# Designing a minibinder for an Aeromonas GIY-YIG nuclease family protein

The starting design was an 80-residue minibinder that laid two helices against a GIY-YIG nuclease family protein from Aeromonas. All structures and outcomes described here were computed, and no affinity was measured.

Target sequence: MSKLQRKPKHTVFKNLEQRLADENQTLIGYDNTENQYDGITTRLIMKCGHCGEIHKMTYRAFVNNVQGCSKCQDTRPAVLYVMKIHDVDQTEAIKVGVTSSLAHRLKDIRNGTKRRVELLWTKEYQNKKAAMKDESMILEAMKEFRIKLSFTTEAVKASAMNVLVNQLKQL

Starting binder: SELQLRSLLSAARWLAEQGEKELFEEILEMAEKVGDEFFEKNSDKYPPEKAREFRELLKELKKTGGSASVFDKMFDVLQQ

Predicted structure:
Amino acid sequence: MSKLQRKPKHTVFKNLEQRLADENQTLIGYDNTENQYDGITTRLIMKCGHCGEIHKMTYRAFVNNVQGCSKCQDTRPAVLYVMKIHDVDQTEAIKVGVTSSLAHRLKDIRNGTKRRVELLWTKEYQNKKAAMKDESMILEAMKEFRIKLSFTTEAVKASAMNVLVNQLKQL
Amino acid sequence: SELQLRSLLSAARWLAEQGEKELFEEILEMAEKVGDEFFEKNSDKYPPEKAREFRELLKELKKTGGSASVFDKMFDVLQQ
């Protein structure tokens, strides 16, 4: 229901063109009967310059939420990391995560927590989906030690280190 | 990678400080394997002497239970 659009169409298309260029995607069309943009829920049909596949996602997902190719974004390299976060409630916490840019992620966490962090483990994956699968297995194995911090729900008490090392041995 | 190796050494140091001897030794075993791969792939930057020094320092870490001075020497090898 977009009888009145507040944002001009030239801005919508300029933003789309920028995102297409940034993500090396080619717009083929729109996944509706009119083959045209009809609001942020309109599904774009795109060809990925990285993997060559044709994929679809909404304008909102691609432009507003800055998502990449639905076929290969998660197949690109990533790092599974484990870090210690100091002085959390007079104890230490362990965070497990996956990132495409570890340097950027470390900067974000340091800025967000204002606490000293120390990497304990990293593993480079050629495929982010594989890293995320291993992350999920590790977090499931440690679910009884989970703690919630203001900046993450993927942290565990430092007392979980024995379980964690056992999981890391299998990788 | 150098980052993976440094992270394993940091984990080993923490475990040694906590008195977790079994976990410390498990992490050192991982570091030995990762270290072998790292020095092989980076032989243009790290000559064989550095690789041998690193291996001897790993043995010394295990023998001493994680001496701080040995850790310092190990991080120095990676600074090259």

The binder's first helix ran along the target strand E118–T122, with binder W14 reaching toward target M161. Its second helix met the target's helical residues M161, N162, V165 and K169. Each variant was compared with the reference, the best design up to that point.

## W14→Y

Binder W14 touched target K84, I94, L120, A158 and M161 and hydrogen-bonded to E92. Tyrosine was predicted to destabilize the complex. The variant could not be placed reliably, perhaps because a phenol suited this largely nonpolar patch poorly. The starting design remained the reference.

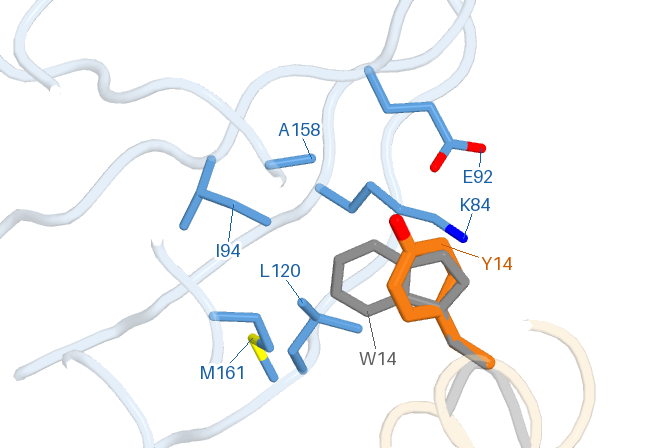
W14→Y on the earlier pose near target E92, L120 and M161, with the old side chain gray, the new one orange and target residues blue. Only one of the repeated predictions is pictured each time, with dashes for its possible hydrogen bonds; some don't hold up in repeat predictions, and the text doesn't count them.

## Q4→V/L8→F

Binder Q4 hydrogen-bonded to the backbone of target T122, while L8 rested on target W121. Predicted affinity was much lower with this pair, which was dropped. No dependable pose emerged. Valine cannot make a side-chain hydrogen bond and phenylalanine adds bulk, so either could have been responsible.

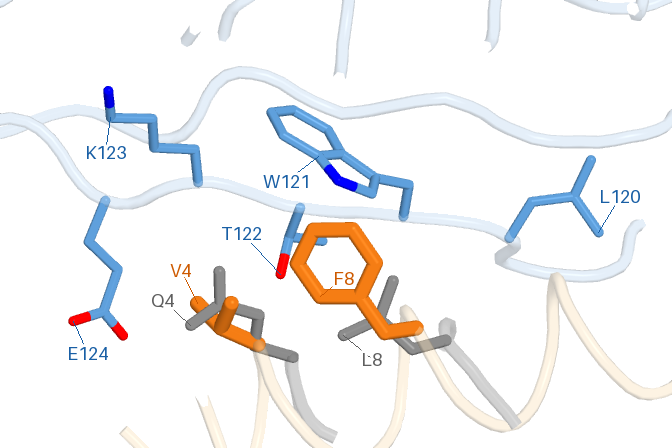
Q4→V and L8→F beside target W121 and T122.

## L15→P

Binder L15 lay against target M161. Proline was computed to be highly unfavorable and was rejected. The binding mode became uncertain, plausibly because proline lacks a backbone NH and disrupts helices.

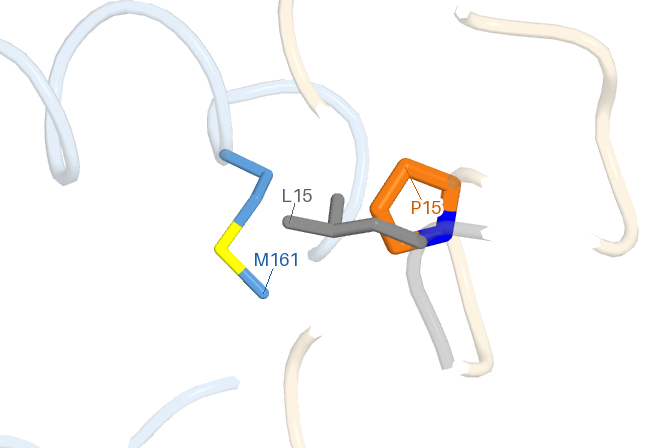
L15→P beside target M161.

## S7→M

Binder S7 sat against target L119, L120 and W121. The methionine variant was predicted to bind far more weakly and was discarded. Its placement was unresolved, but a long side chain probably could not fit where the helix approached the strand so closely.

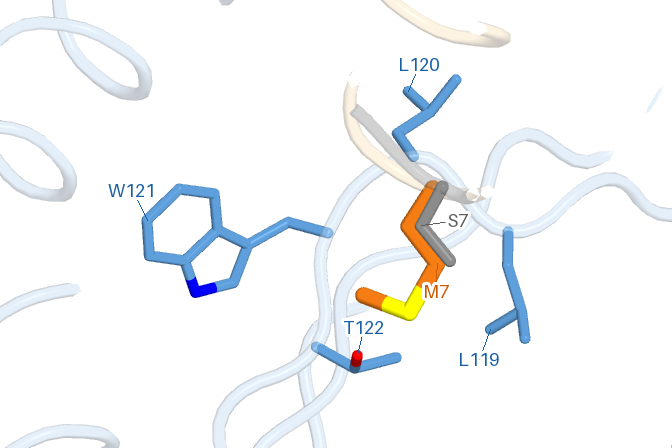
S7→M on the earlier pose, along target L119–T122.

## L8→V/E26→L

Binder L8 contacted target W121, and E26 formed a salt bridge with target K169. Together the replacements lowered predicted affinity, so neither was kept. The model gave no trustworthy arrangement. A shorter side chain at 8, the missing charge at 26, or both may have mattered.

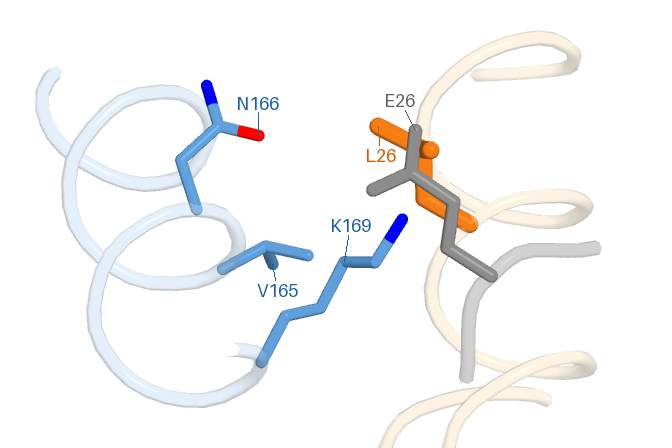
E26→L near target V165, N166 and K169.

## L15→I/I27→L

Binder L15 and I27 touched target M161 and V165, respectively. Exchanging these isomers left predicted affinity about the same, and the reference stood. Both contacts survived, although binder R13 lost its salt bridge to target E118. Similar size and hydrophobicity presumably made the exchange tolerable.

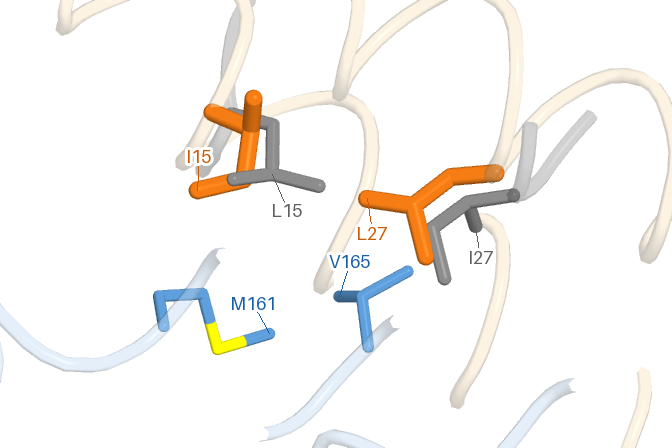
L15→I and I27→L beside target M161 and V165.

## L3→S

Binder L3 leaned on target L119 and T122. Serine was predicted to destabilize the complex severely and was not retained. With no credible pose to inspect, the likely explanation was lost hydrophobic cover at this end of the helix.

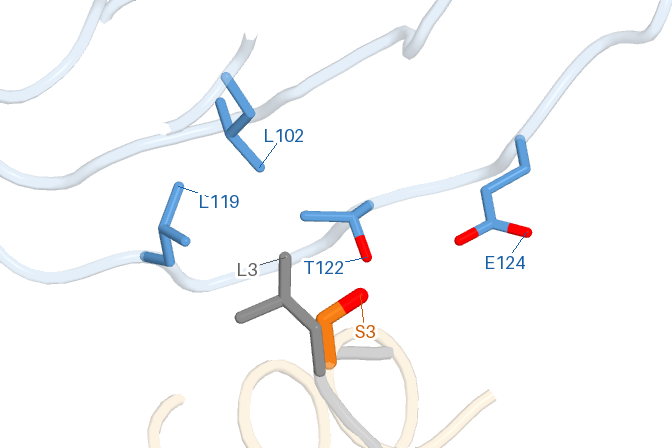
L3→S on the earlier pose, near target L102, L119 and T122.

## L8→Y

This variant changed only binder L8, the neighbor of target W121. Predicted affinity fell steeply, and leucine stayed. The complex could not be modelled with confidence. An aromatic ring may be too bulky here, which would also fit the earlier variant containing phenylalanine.

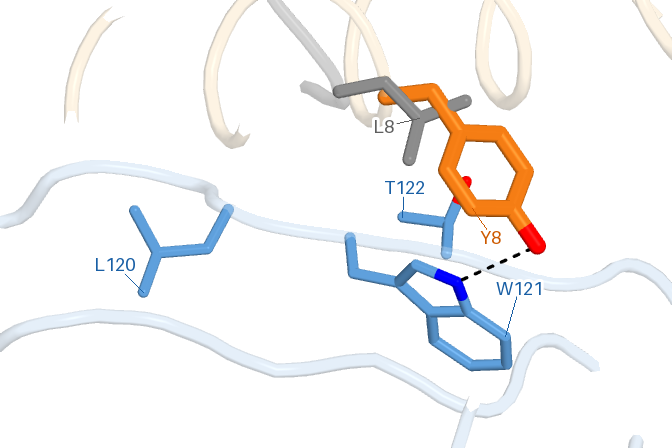
L8→Y beside target L120, W121 and T122.

## S7→A

Alanine took the place of binder S7, against target L119, L120 and W121. The variant was predicted to bind more tightly and became the reference. A7 touched the same three residues. It probably fit the confined space without burying a hydroxyl, and alanine also favors helices.

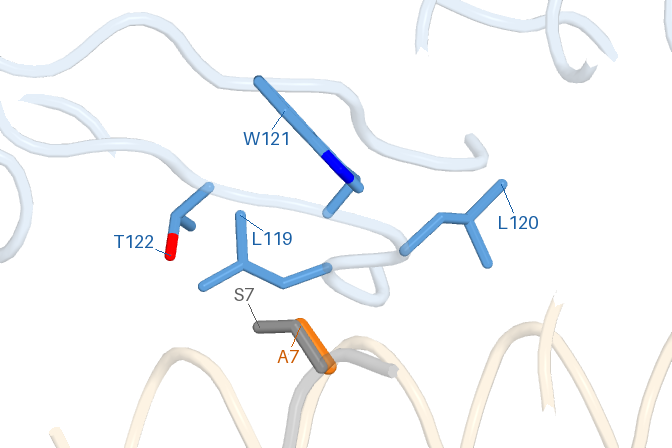
S7→A along target L119–T122.

## Q4→H/W14→Q

In the new reference, binder Q4 only grazed target T122, while W14 retained its broad contacts and hydrogen bond to target E92. The pair was computed to be strongly unfavorable and was set aside. No convincing pose was found. Polar glutamine may have suited target L120 and M161 poorly, though histidine could also have contributed.

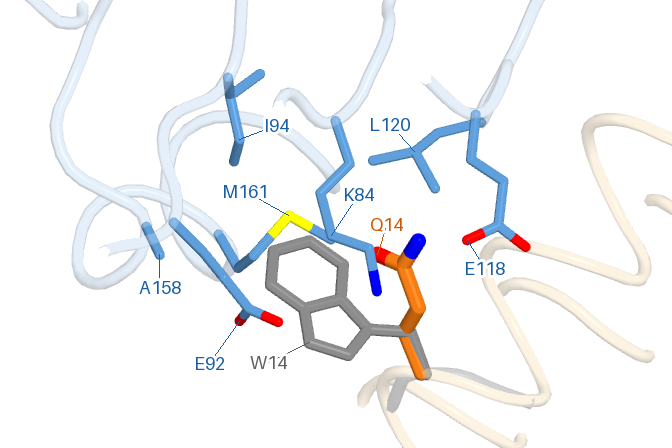
W14→Q on the earlier pose, among target E92, I94, L120 and M161.

## S10→N/W14→I

Binder S10 hydrogen-bonded to target E118, and W14 spanned the patch around target L120 and M161. These replacements were predicted to stabilize the complex, and both were carried forward.

N10 now hydrogen-bonded to the backbone of target L119, while I14 touched just L120 and M161. Elsewhere, binder L15 gained contact with target V165, and binder E20 hydrogen-bonded to target N162. Binder A11 loosened from target L120, and binder L23 left target M161 and V165. The helices seem to have resettled, but the gain could not be assigned to either replacement alone.

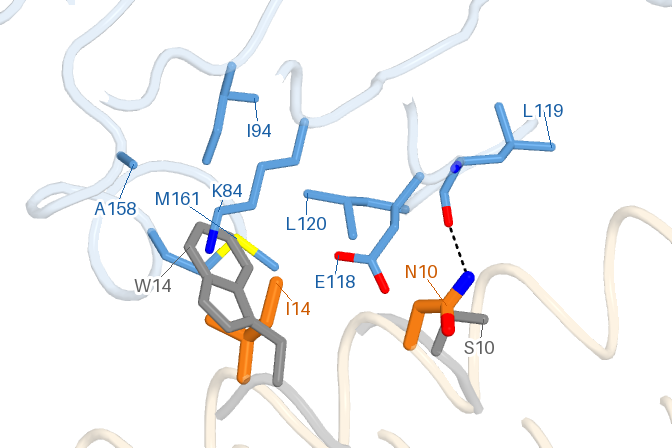
S10→N and W14→I near target E118, L119, L120 and M161.

## N10→A

Binder N10 supplied the hydrogen bond to the target L119 backbone. With alanine, predicted affinity was far lower, so asparagine was retained. The pose became doubtful. Since a methyl group cannot make that bond, the result suggested that it was an important anchor.

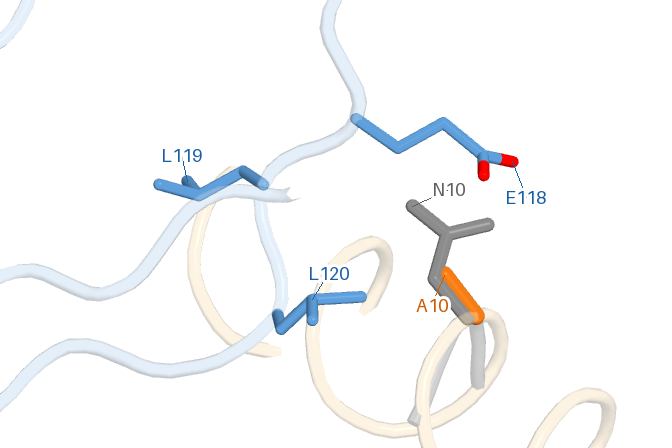
N10→A on the earlier pose, beside target E118, L119 and L120.

## L3→I

Binder L3 by now only brushed target L102 and L119. Isoleucine was computed to be roughly neutral and was not adopted. I3 lightly touched those residues and T122, and binder A11 regained contact with target L120. Alongside the serine result, this suggested that hydrophobic bulk mattered more than branching.

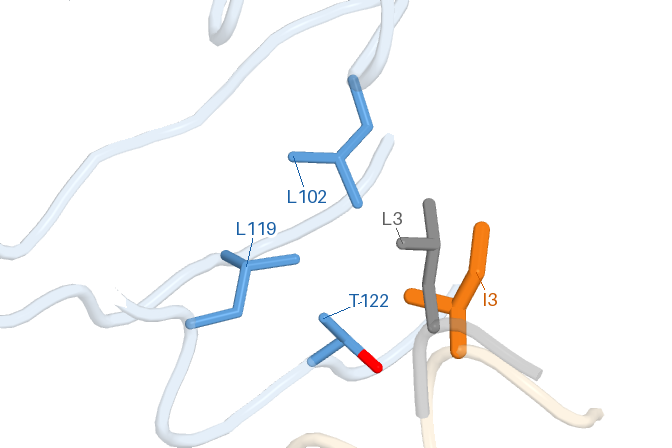
L3→I near target L102, L119 and T122.

## A11→W/L23→S

Binder A11 made slight contact with target L120 and M161, while L23 lay on target N162 and N166. The variant was predicted to bind much more weakly and was abandoned.

W11 reached target L120, W121, M161, L164, V165 and L168, whereas S23 kept only N162. Binder M30 gained target K169, but binder I14, L15 and I27 lost target L120, V165 and W121, respectively. The large ring may have displaced its neighbors, although shortening residue 23 could also explain the decline.

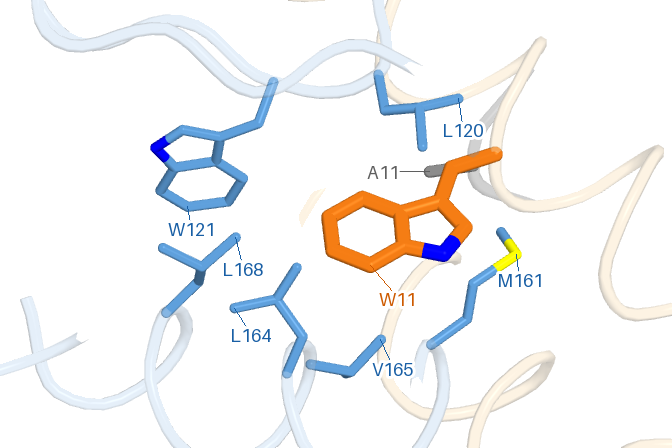
A11→W among target L120, W121, M161 and V165.

## A11→T

Binder A11, in glancing contact with target L120 and M161, was changed to threonine. Predicted affinity was higher, making this variant the reference. T11 hydrogen-bonded to the L120 backbone and pressed against M161. Its hydroxyl and methyl groups apparently served the polar backbone and nonpolar side chain at once.

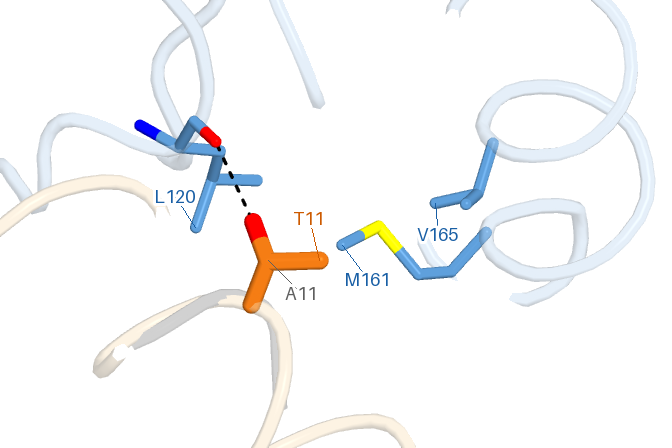
A11→T near target L120, M161 and V165.

## A7→S

Binder A7, facing target L119, L120 and W121, was returned to serine. The reversal was computed to be unfavorable, and alanine stayed. S7 kept the same neighbors, so local contacts did not explain the difference. Binder L3 lost target L102, and binder R13 moved away from like-charged target R116. A buried hydroxyl or lower helix propensity remained plausible causes.

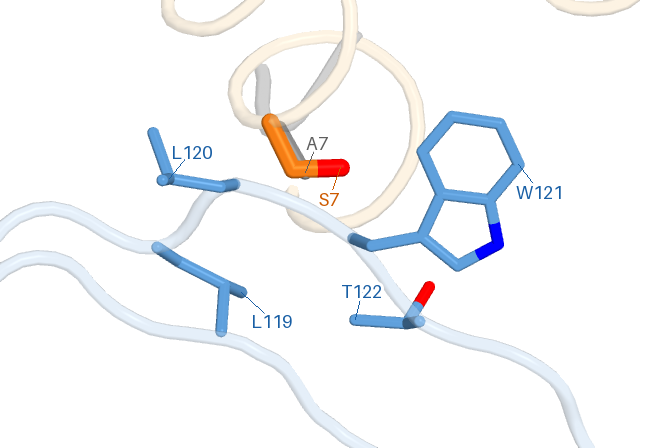
A7→S along target L119–T122.

## What the predictions favor at this site

The best design carried S7→A/S10→N/A11→T/W14→I. It had a confidently modelled interface and was predicted to bind far more tightly than the start.

Final binder: SELQLRALLNTARILAEQGEKELFEEILEMAEKVGDEFFEKNSDKYPPEKAREFRELLKELKKTGGSASVFDKMFDVLQQ

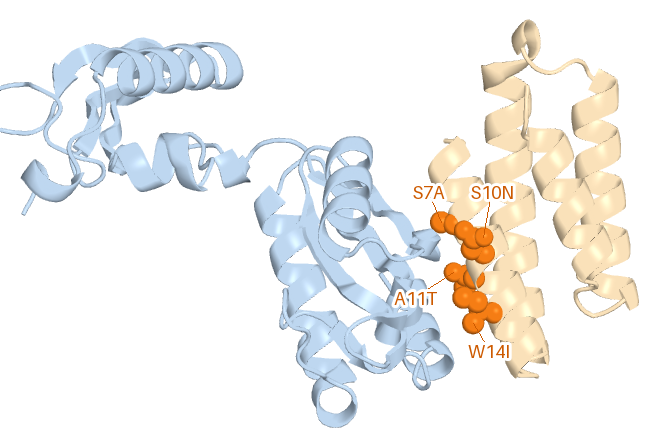
The final complex, with the target pale blue, the binder pale orange and the changed side chains as orange spheres.

The predictions favor a helix held close to the target's L119–W121 strand. That means a small nonpolar residue at binder position 7, with asparagine at 10 and threonine at 11 bonding to the target backbone at L119 and L120.

Around that core, they favor medium aliphatic side chains: binder position 3 on target L102 and L119, 8 on W121, 14 on L120 (with asparagine at 10), and 15 and 27 on V165. Binder R13, E20 and E26 add modelled polar links to target E118, N162 and K169, though none was tested alone.

The predictions argue against proline at binder position 15, serine at 3, a long side chain at 7, alanine at 10, and tyrosine at 8 or 14. Extra contacts from a large ring did not guarantee higher predicted affinity, and modest side chains that reached the target's backbone fared better.